The target is a sugar-binding transcriptional regulator from Xaviernesmea rhizosphaerae.

Target sequence: MCEVAAHHLPNFLEQGDVLGVSWGQTVSFVSEYVPHWPIENLTVRQLLGSIANPLLSTSESCTTEIARRLNGYCINFNAAAVCFSAELTAALKAEPIISEQLNNLRKCNKSIFSLSPCTPDTHVVQFKIATVDDIDDDRAKGAVGIIAGRFIDEGGQPVLGDPDRRIIGADHDLLRDIEGLFVVSGTFKLDATRAALRGGFVDHLVTDLTMAELLLAAGR

Starting minibinder sequence: MIKITVSAFKLLPDDDDFSAEIYKFNGKAVATISRRVGGKFKPIIIVVGESDDMDSLKALIAKILK

Modelled complex:
């Protein structure tokens, strides 16, 4: 499934595009299969800060690898994706360089995403981006899914808990406004995928047959 | 721009120009559903089969476009 998405990516993109790249294992696997296919005047940007966990050997490399394979100009983010506290996050966002990088995310007109369920066994917890308590708190507020560090409820509306206040990157409105290519497989992601669809985050979808049948059966 | 919705994992037409195709990629059947955007057909849904079985994907496309 990721290989099909990777071979589609050059057809999704056009000359002069600014591609925003999220993080995660799905986007990482996609980046490894992107064909060498130059796209004129392509820019590739991180949609959020870097994951500083040493167990995430591919967390920062997706943007760079996609840019390399498509002969694009790579722009990394000069901040961590997740801060210890909302106060530190606010302070870092006030730094002129970080503030400029956040503002320049508005230049993105295309993006590639996957998503995570809002459950305690998610990769977000495994890679220490959020705690089990953070997940439980946001689930109590109705969160079912996580897109590029942003929590959404079953209707696709923002969940603005403490974890959201500690993320440096694109906000919910920007993620919704960019033309998004979603790459999603696995039935455990069904509820999160429905939420992303309802919330208007999904413009293009790459998925497997089992997931497509489940999404269709639930559609009304 | 058309957003895919749960209630319309059937496409909500803006201009009614859709196409669908099925092909094989690395031993698996793949279905694409595309919409005309700016004079080009642009894929909006891509479904990867678990095998080279094209008939299951044909049935899926018929349900989605119905």
């Amino acid at each position: 499934m990721c290989e099909v998405a990777a071979h589609h990516l050059p057809n999704f993109l056009e000359q002069g595009d600014v591609l925003g790249v999220s993080w995660g294992q799905t986007v990482s696997f996609v980046s490894e299969y992107v064909p060498h296919w130059p796209i004129e005047n392509l820019t590739v940007r991180q949609l959020l800060g870097s994951i500083a966990n040493p167990l995430l050997s591919t967390s920062e490399s997706c943007t760079t690898e996609i840019a390399r394979r498509l002969n694009g100009y790579c722009i990394n983010f000069n901040a961590a994706a997740v801060c210890f506290s909302a106060e530190l996050t606010a302070a870092l966002k006030a730094e002129p360089i970080i503030s400029e990088q956040l503002n320049n995310l508005r230049k993105c007109n295309k993006s590639i995403f996957s998503l995570s369920p809002c459950t305690p066994d998610t990769h977000v917890v495994q890679f220490k981006i959020a705690t089990v308590d953070d997940i439980d708190d946001d689930r109590a507020k109705g969160a079912v899914g996580i897109i590029a560090g942003r929590f959404i409820d079953e209707g696709g509306q923002p969940v603005l808990g403490d974890p959201d206040r500690r993320i440096i990157g694109a906000d919910h409105d920007l993620l919704r406004d960019i033309e998004g290519l979603f790459v999603v497989s696995g039935t455990f992601k069904l509820d999160a995928t429905r939420a992303a669809l309802r919330g208007g985050f999904v413009d293009h979808l790459v998925t497997d047959l089992t997931m497509a049948e489940l999404l269709l059966a639930a559609g009304r | 721009m058309i957003k895919i919705t749960v209630s319309a994992f059937k496409l909500l037409p803006d201009d009614d120009d859709f196409s669908a195709e099925i092909y094989k990629f690395n031993g698996k059947a793949v279905a694409t559903i595309s919409r005309r955007v700016g004079g080009k057909f642009k894929p909006i849904i891509i479904v990867v089969g678990e095998s080279d079985d094209m008939d299951s994907l044909k049935a899926l496309i018929a349900k989605i476009l119905k």

All structures here are modeled, so read every effect on binding as a prediction rather than a measurement.

What happens with K10Q in the binder's first helix and R35K in its second strand?

Result: Computed binding is essentially unchanged, and the starting design remains the running best. Neither original residue has a steady contact. Gln10 only grazes the target's Leu216, and Lys35 stays out of the interface.

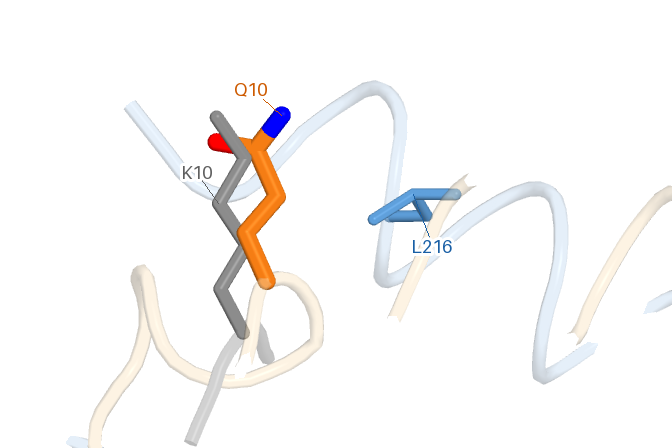
K10Q beside the target's Leu216, with the old side chain gray, the new one orange and target residues blue. Dashes in these pictures mark polar contacts in a single prediction; the text counts only contacts that most of the models share.

What if K10Q comes with M1P, A8D and D53E instead?

Result: Computed binding goes up, and all four changes enter the running best. Gln10 now hydrogen-bonds to the target's Gly219 backbone, and the longer Glu53 reaches its Leu209. Pro1 keeps the target's Glu179 but leaves Asp203, while Asp8 makes no steady contact. The binder's Lys42 switches its salt bridge from Glu179 to Glu14 and escapes the like charge of the target's Lys110. No single change can claim the gain.

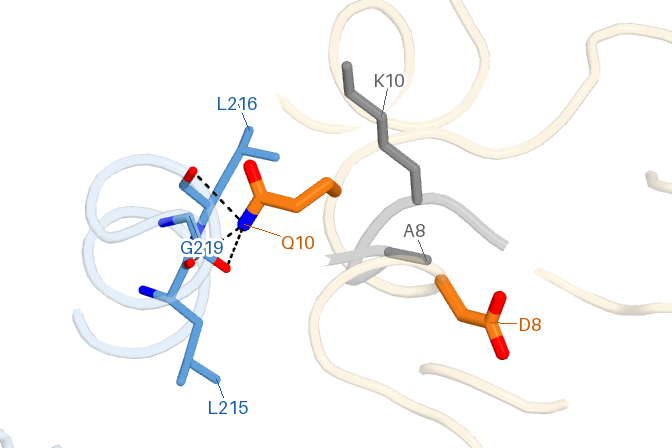
K10Q and A8D, with the target's Leu215, Leu216 and Gly219.

How does the design respond to I2M and E53N in loops, plus K42P and I44A in the third strand?

Result: Computed binding goes down. Pro42 loses the salt bridge to the target's Glu14, and the binder's Leu57 and Leu60 come off its Leu209. The other changed positions keep their contacts. Proline lacks a backbone NH, so it may also disturb the strand.

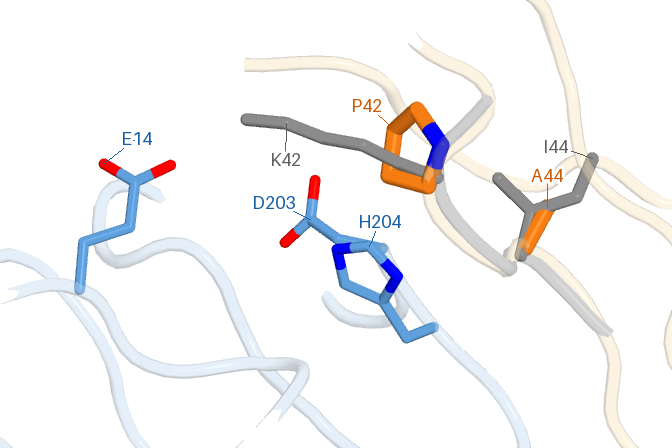
I44A and K42P, with the target's Glu14, Asp203 and His204.

What about I2K and K42M, together with the helix changes F9Y and L60M?

Result: The binder shifts on the target, and computed binding falls. Phe9 lies against the target's Leu205, Ala212, Leu215 and Leu216, whereas Tyr9 finds no steady contact. Met60 only skims Leu209 and Ala212, where leucine packs, and Met42 gives up the Glu14 salt bridge. Tyrosine's hydroxyl may suit this nonpolar patch poorly, though the shift blurs the cause.

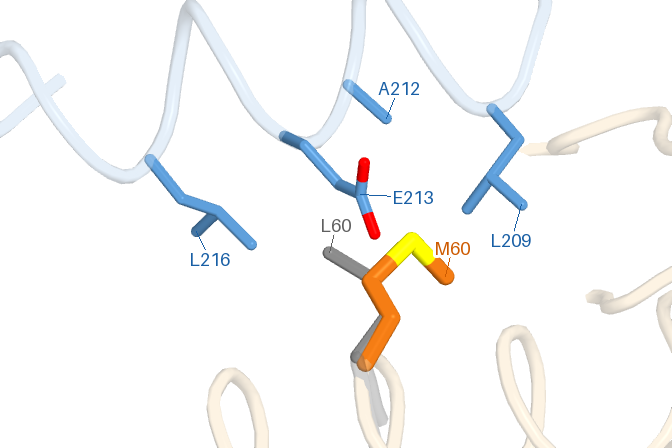
L60M, with the target's Leu209, Ala212, Glu213 and Leu216.

Where do P1V at the binder's tip and I44R in its third strand lead?

Result: Down goes computed binding. Val1 trades the target's Glu179 for Asp203. Arg44 keeps isoleucine's backbone pairing with the target's Leu205, adds a hydrogen bond to the Asp203 backbone and rests on His204. These added contacts do not explain the loss.

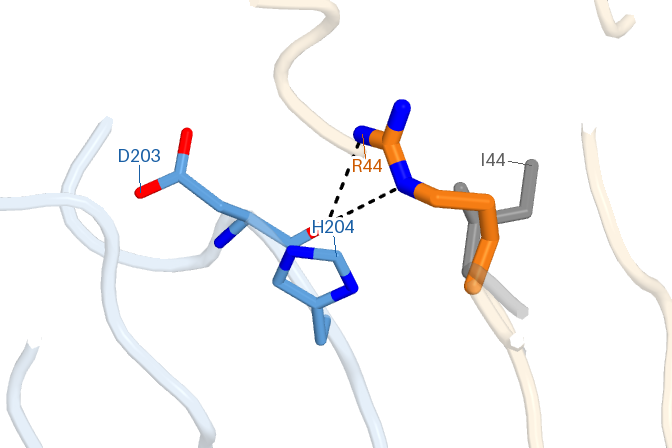
I44R, with the target's Asp203 and His204.

And P1S with I46K, farther along the same strand?

Result: This design also sends computed binding down. Ser1 lets go of the target's Glu179. Lys46, like isoleucine, touches the target's His8 and Val206 and pairs with the backbone of Leu205 and Thr207. The contacts look alike, but placing a charge against valine is plausibly costly.

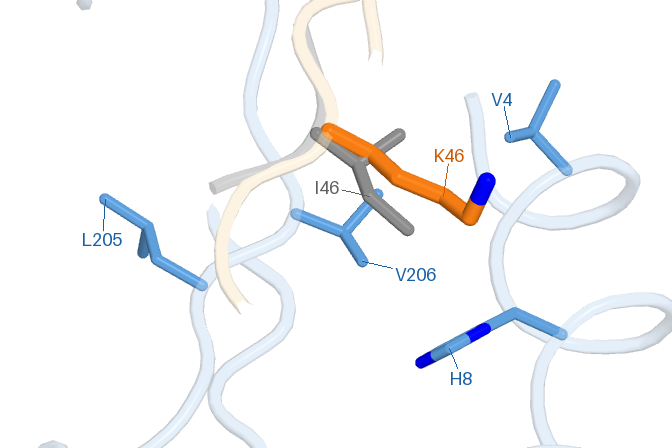
I46K, with the target's Val4, His8, Leu205 and Val206.

What do two leucines do, I4L in the opening loop and V6L in the first helix?

Result: Computed binding rises, and both changes join the running best. Leu4 leaves the target's His204 but keeps Leu197, Asp203 and the backbone bond to Val202. Where Val6 touches only Leu197, Leu6 also reaches the target's Arg194, Arg198 and Arg220, whose long side chains offer nonpolar surface. The binder's Gln10 gains a hydrogen bond to the Ala218 backbone, although its Lys42 loses Glu14. Broader packing is a likely cause, but neither leucine is tested alone.

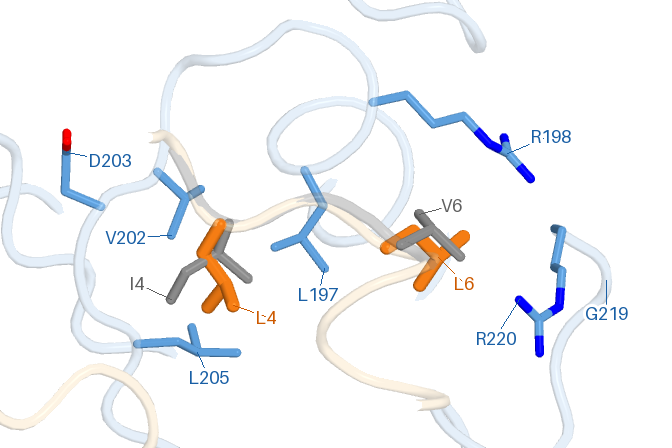
I4L and V6L, with target residues including Leu197, Arg198, Val202 and Arg220.

What follows from putting smaller residues in the third strand, with I44S and I46V?

Result: Computed binding drops sharply. Both positions keep their backbone pairing, and Val46 still meets the target's His8 and Val206. Elsewhere, the binder's Leu4 leaves Leu197 and its Gln10 loses hydrogen bonds to the Leu215 and Ala218 backbones. The isoleucines may supply bulk that seats the whole binder.

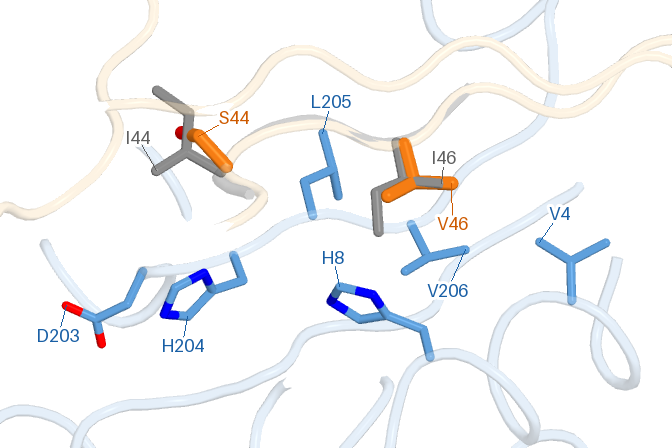
I46V and I44S, with the target's Val4, His8 and Asp203 through Val206.

How do L4M in the opening loop and F9A in the first helix fare?

Result: There is a large fall in computed binding. Ala9 abandons the ring's contacts with the target's Leu205, Ala212 and Leu215, merely brushing Leu216. Met4 keeps the backbone bond to Val202 but moves from Leu197 to Leu205, and the binder's Gln10 again loses its bonds to Leu215 and Ala218. Removing the ring probably leaves a nonpolar gap unfilled.

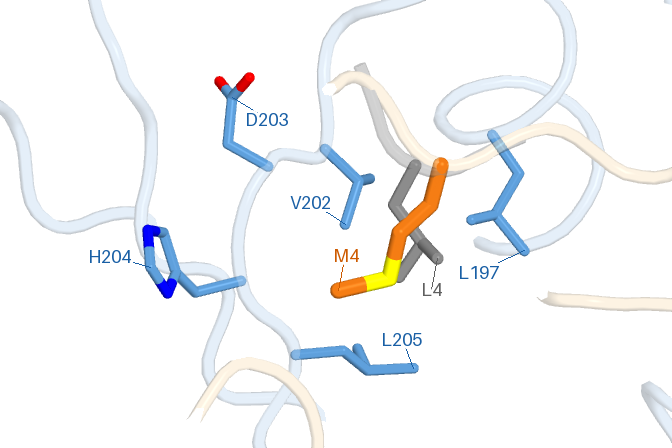
L4M, with the target's Leu197 and Val202 through Leu205.

What of F25Y and V30F, in the binder's first and second strands?

Result: Computed binding declines. Phe25 covers Glu3, Val4 and His7 on the target's first helix, while Tyr25 has no steady contact. Phe30 touches the target's Val4 just as valine does. The added hydroxyl, or crowding between two rings, may push Tyr25 away.

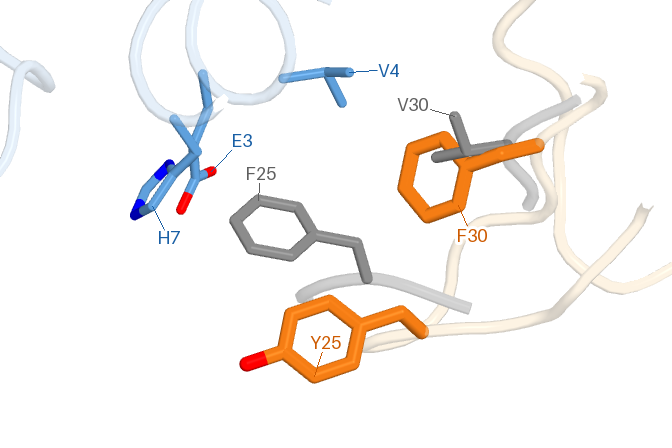
F25Y and V30F, with the target's Glu3, Val4 and His7.

What happens with V47T in the third strand and E53D in the following loop?

Result: Computed binding goes far down, and the model cannot place the binder reliably, so the new contacts are unknown. In the running best, Val47 sits against the target's Leu209 and Ala212, and Glu53 also touches Leu209. The starting design docks with Asp53, which casts suspicion on threonine's hydroxyl in a nonpolar spot, without proving it.

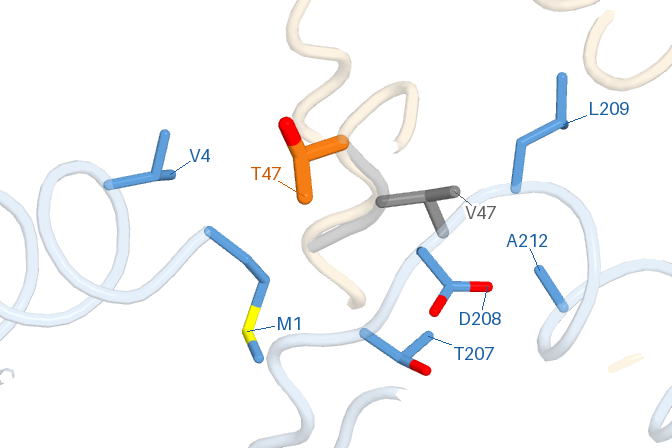
V47T, with target residues including Leu209 and Ala212.

How about L4D, L6F and L11F in and around the first helix, along with I44V?

Result: Computed binding is lower. Asp4 loses all of leucine's contacts, perhaps because its charge suits neither the target's Leu197 and Val202 nor the acidic Asp203. Phe6 leaves the three target arginines and hardly reaches Leu197, and the binder's Lys3 loses its salt bridge to Asp203. Phe11 makes no steady contact, while Val44 keeps its backbone pairing.

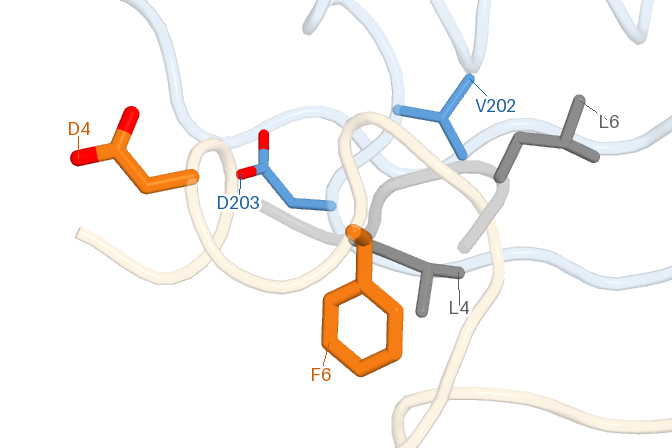
L6F and L4D near the target's Val202 and Asp203, with the old binder laid onto the new pose.

What if F9Y and I44V accompany S56A and L57H in the second helix?

Result: The design takes computed binding steeply down. Tyr9 leaves the target's Leu205, Ala212 and Leu215 for Leu216 alone, and the binder's Gln10 loses its bond to Ala218. Positions 56 and 57 still only graze Leu209, and Val44 pairs as before. Tyrosine again seems unable to take phenylalanine's place, though the other changes may contribute.

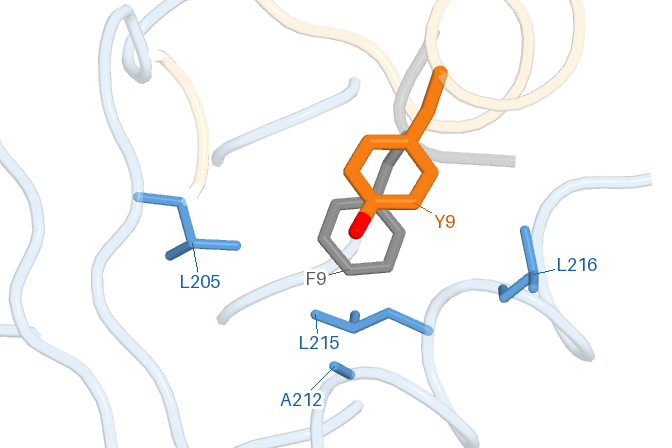
F9Y, with the target's Leu205, Ala212, Leu215 and Leu216.

What do rings at two other positions bring, with Q10F and I44H?

Result: Computed binding slips. Gln10 hydrogen-bonds to the target's Arg220 and the backbones of Leu215 and Ala218, while Phe10 offers only packing against Leu205, Leu215 and Leu216. His44 adds hydrogen bonds to the target's Asp203 and His204, but the binder's Leu4 loses Leu197 and Val202. Glutamine's amide probably suits the exposed backbone at the end of the target's helix better than a ring.

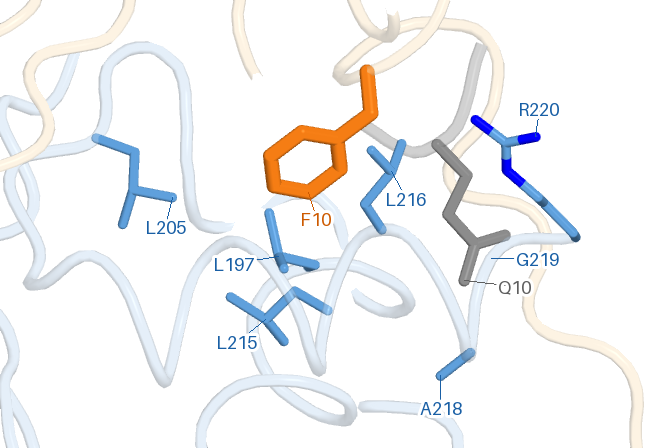
Q10F, with target residues including Leu205, Leu215, Leu216, Ala218 and Arg220.

And F9W in the first helix, with E53Q in a loop?

Result: Computed binding goes down. Trp9 retains phenylalanine's contacts and adds the target's Leu216, and Gln53 stays on Leu209. However, the binder's Leu6 loses Arg194 and its Gln10 loses Ala218, suggesting that the larger ring nudges the helix out of position.

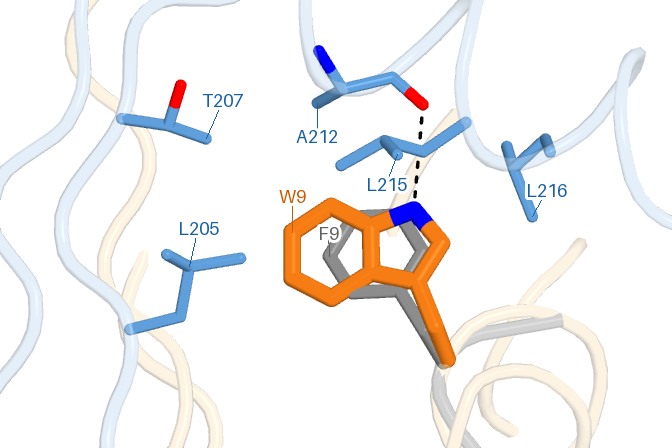
F9W, with the target's Leu205, Thr207, Ala212, Leu215 and Leu216.

The best design overall carries M1P, I4L, V6L, A8D, K10Q and D53E. Its computed binding is far above that of the start, and its interface is predicted with confidence.

Final sequence: PIKLTLSDFQLLPDDDDFSAEIYKFNGKAVATISRRVGGKFKPIIIVVGESDEMDSLKALIAKILK

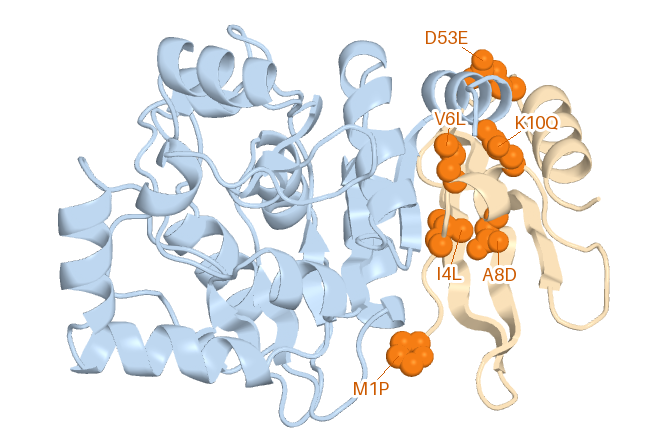
The final complex, with the target pale blue, the binder pale orange and side chains that differ from the start as orange spheres.

What does this target want from a binder? The predictions favor a strand that pairs, through binder positions 44, 46 and 48, with the target's backbone from Leu205 to Leu209. They favor nonpolar, branched side chains along it: isoleucine at 44 and 46, and valine at 47 and 48. The binder's Phe25 and Val30 cover the target's first helix, and its Leu60 and Ile64 lie against Leu216.

Near the binder's N-terminus, the predictions favor Lys3 opposite the target's Asp203, leucines at 4 and 6 around Leu197, Phe9 against Leu205, Ala212 and Leu215, and Gln10 hydrogen-bonding to the end of the target's last helix.

They disfavor designs with a charge at binder position 4 or 46, a hydroxyl at 9, 25 or 47, a much smaller or larger residue at 9, or any tested replacement for Ile44. Because these changes always come with others, each warning is an inference, and extra contacts alone do not ensure higher computed binding.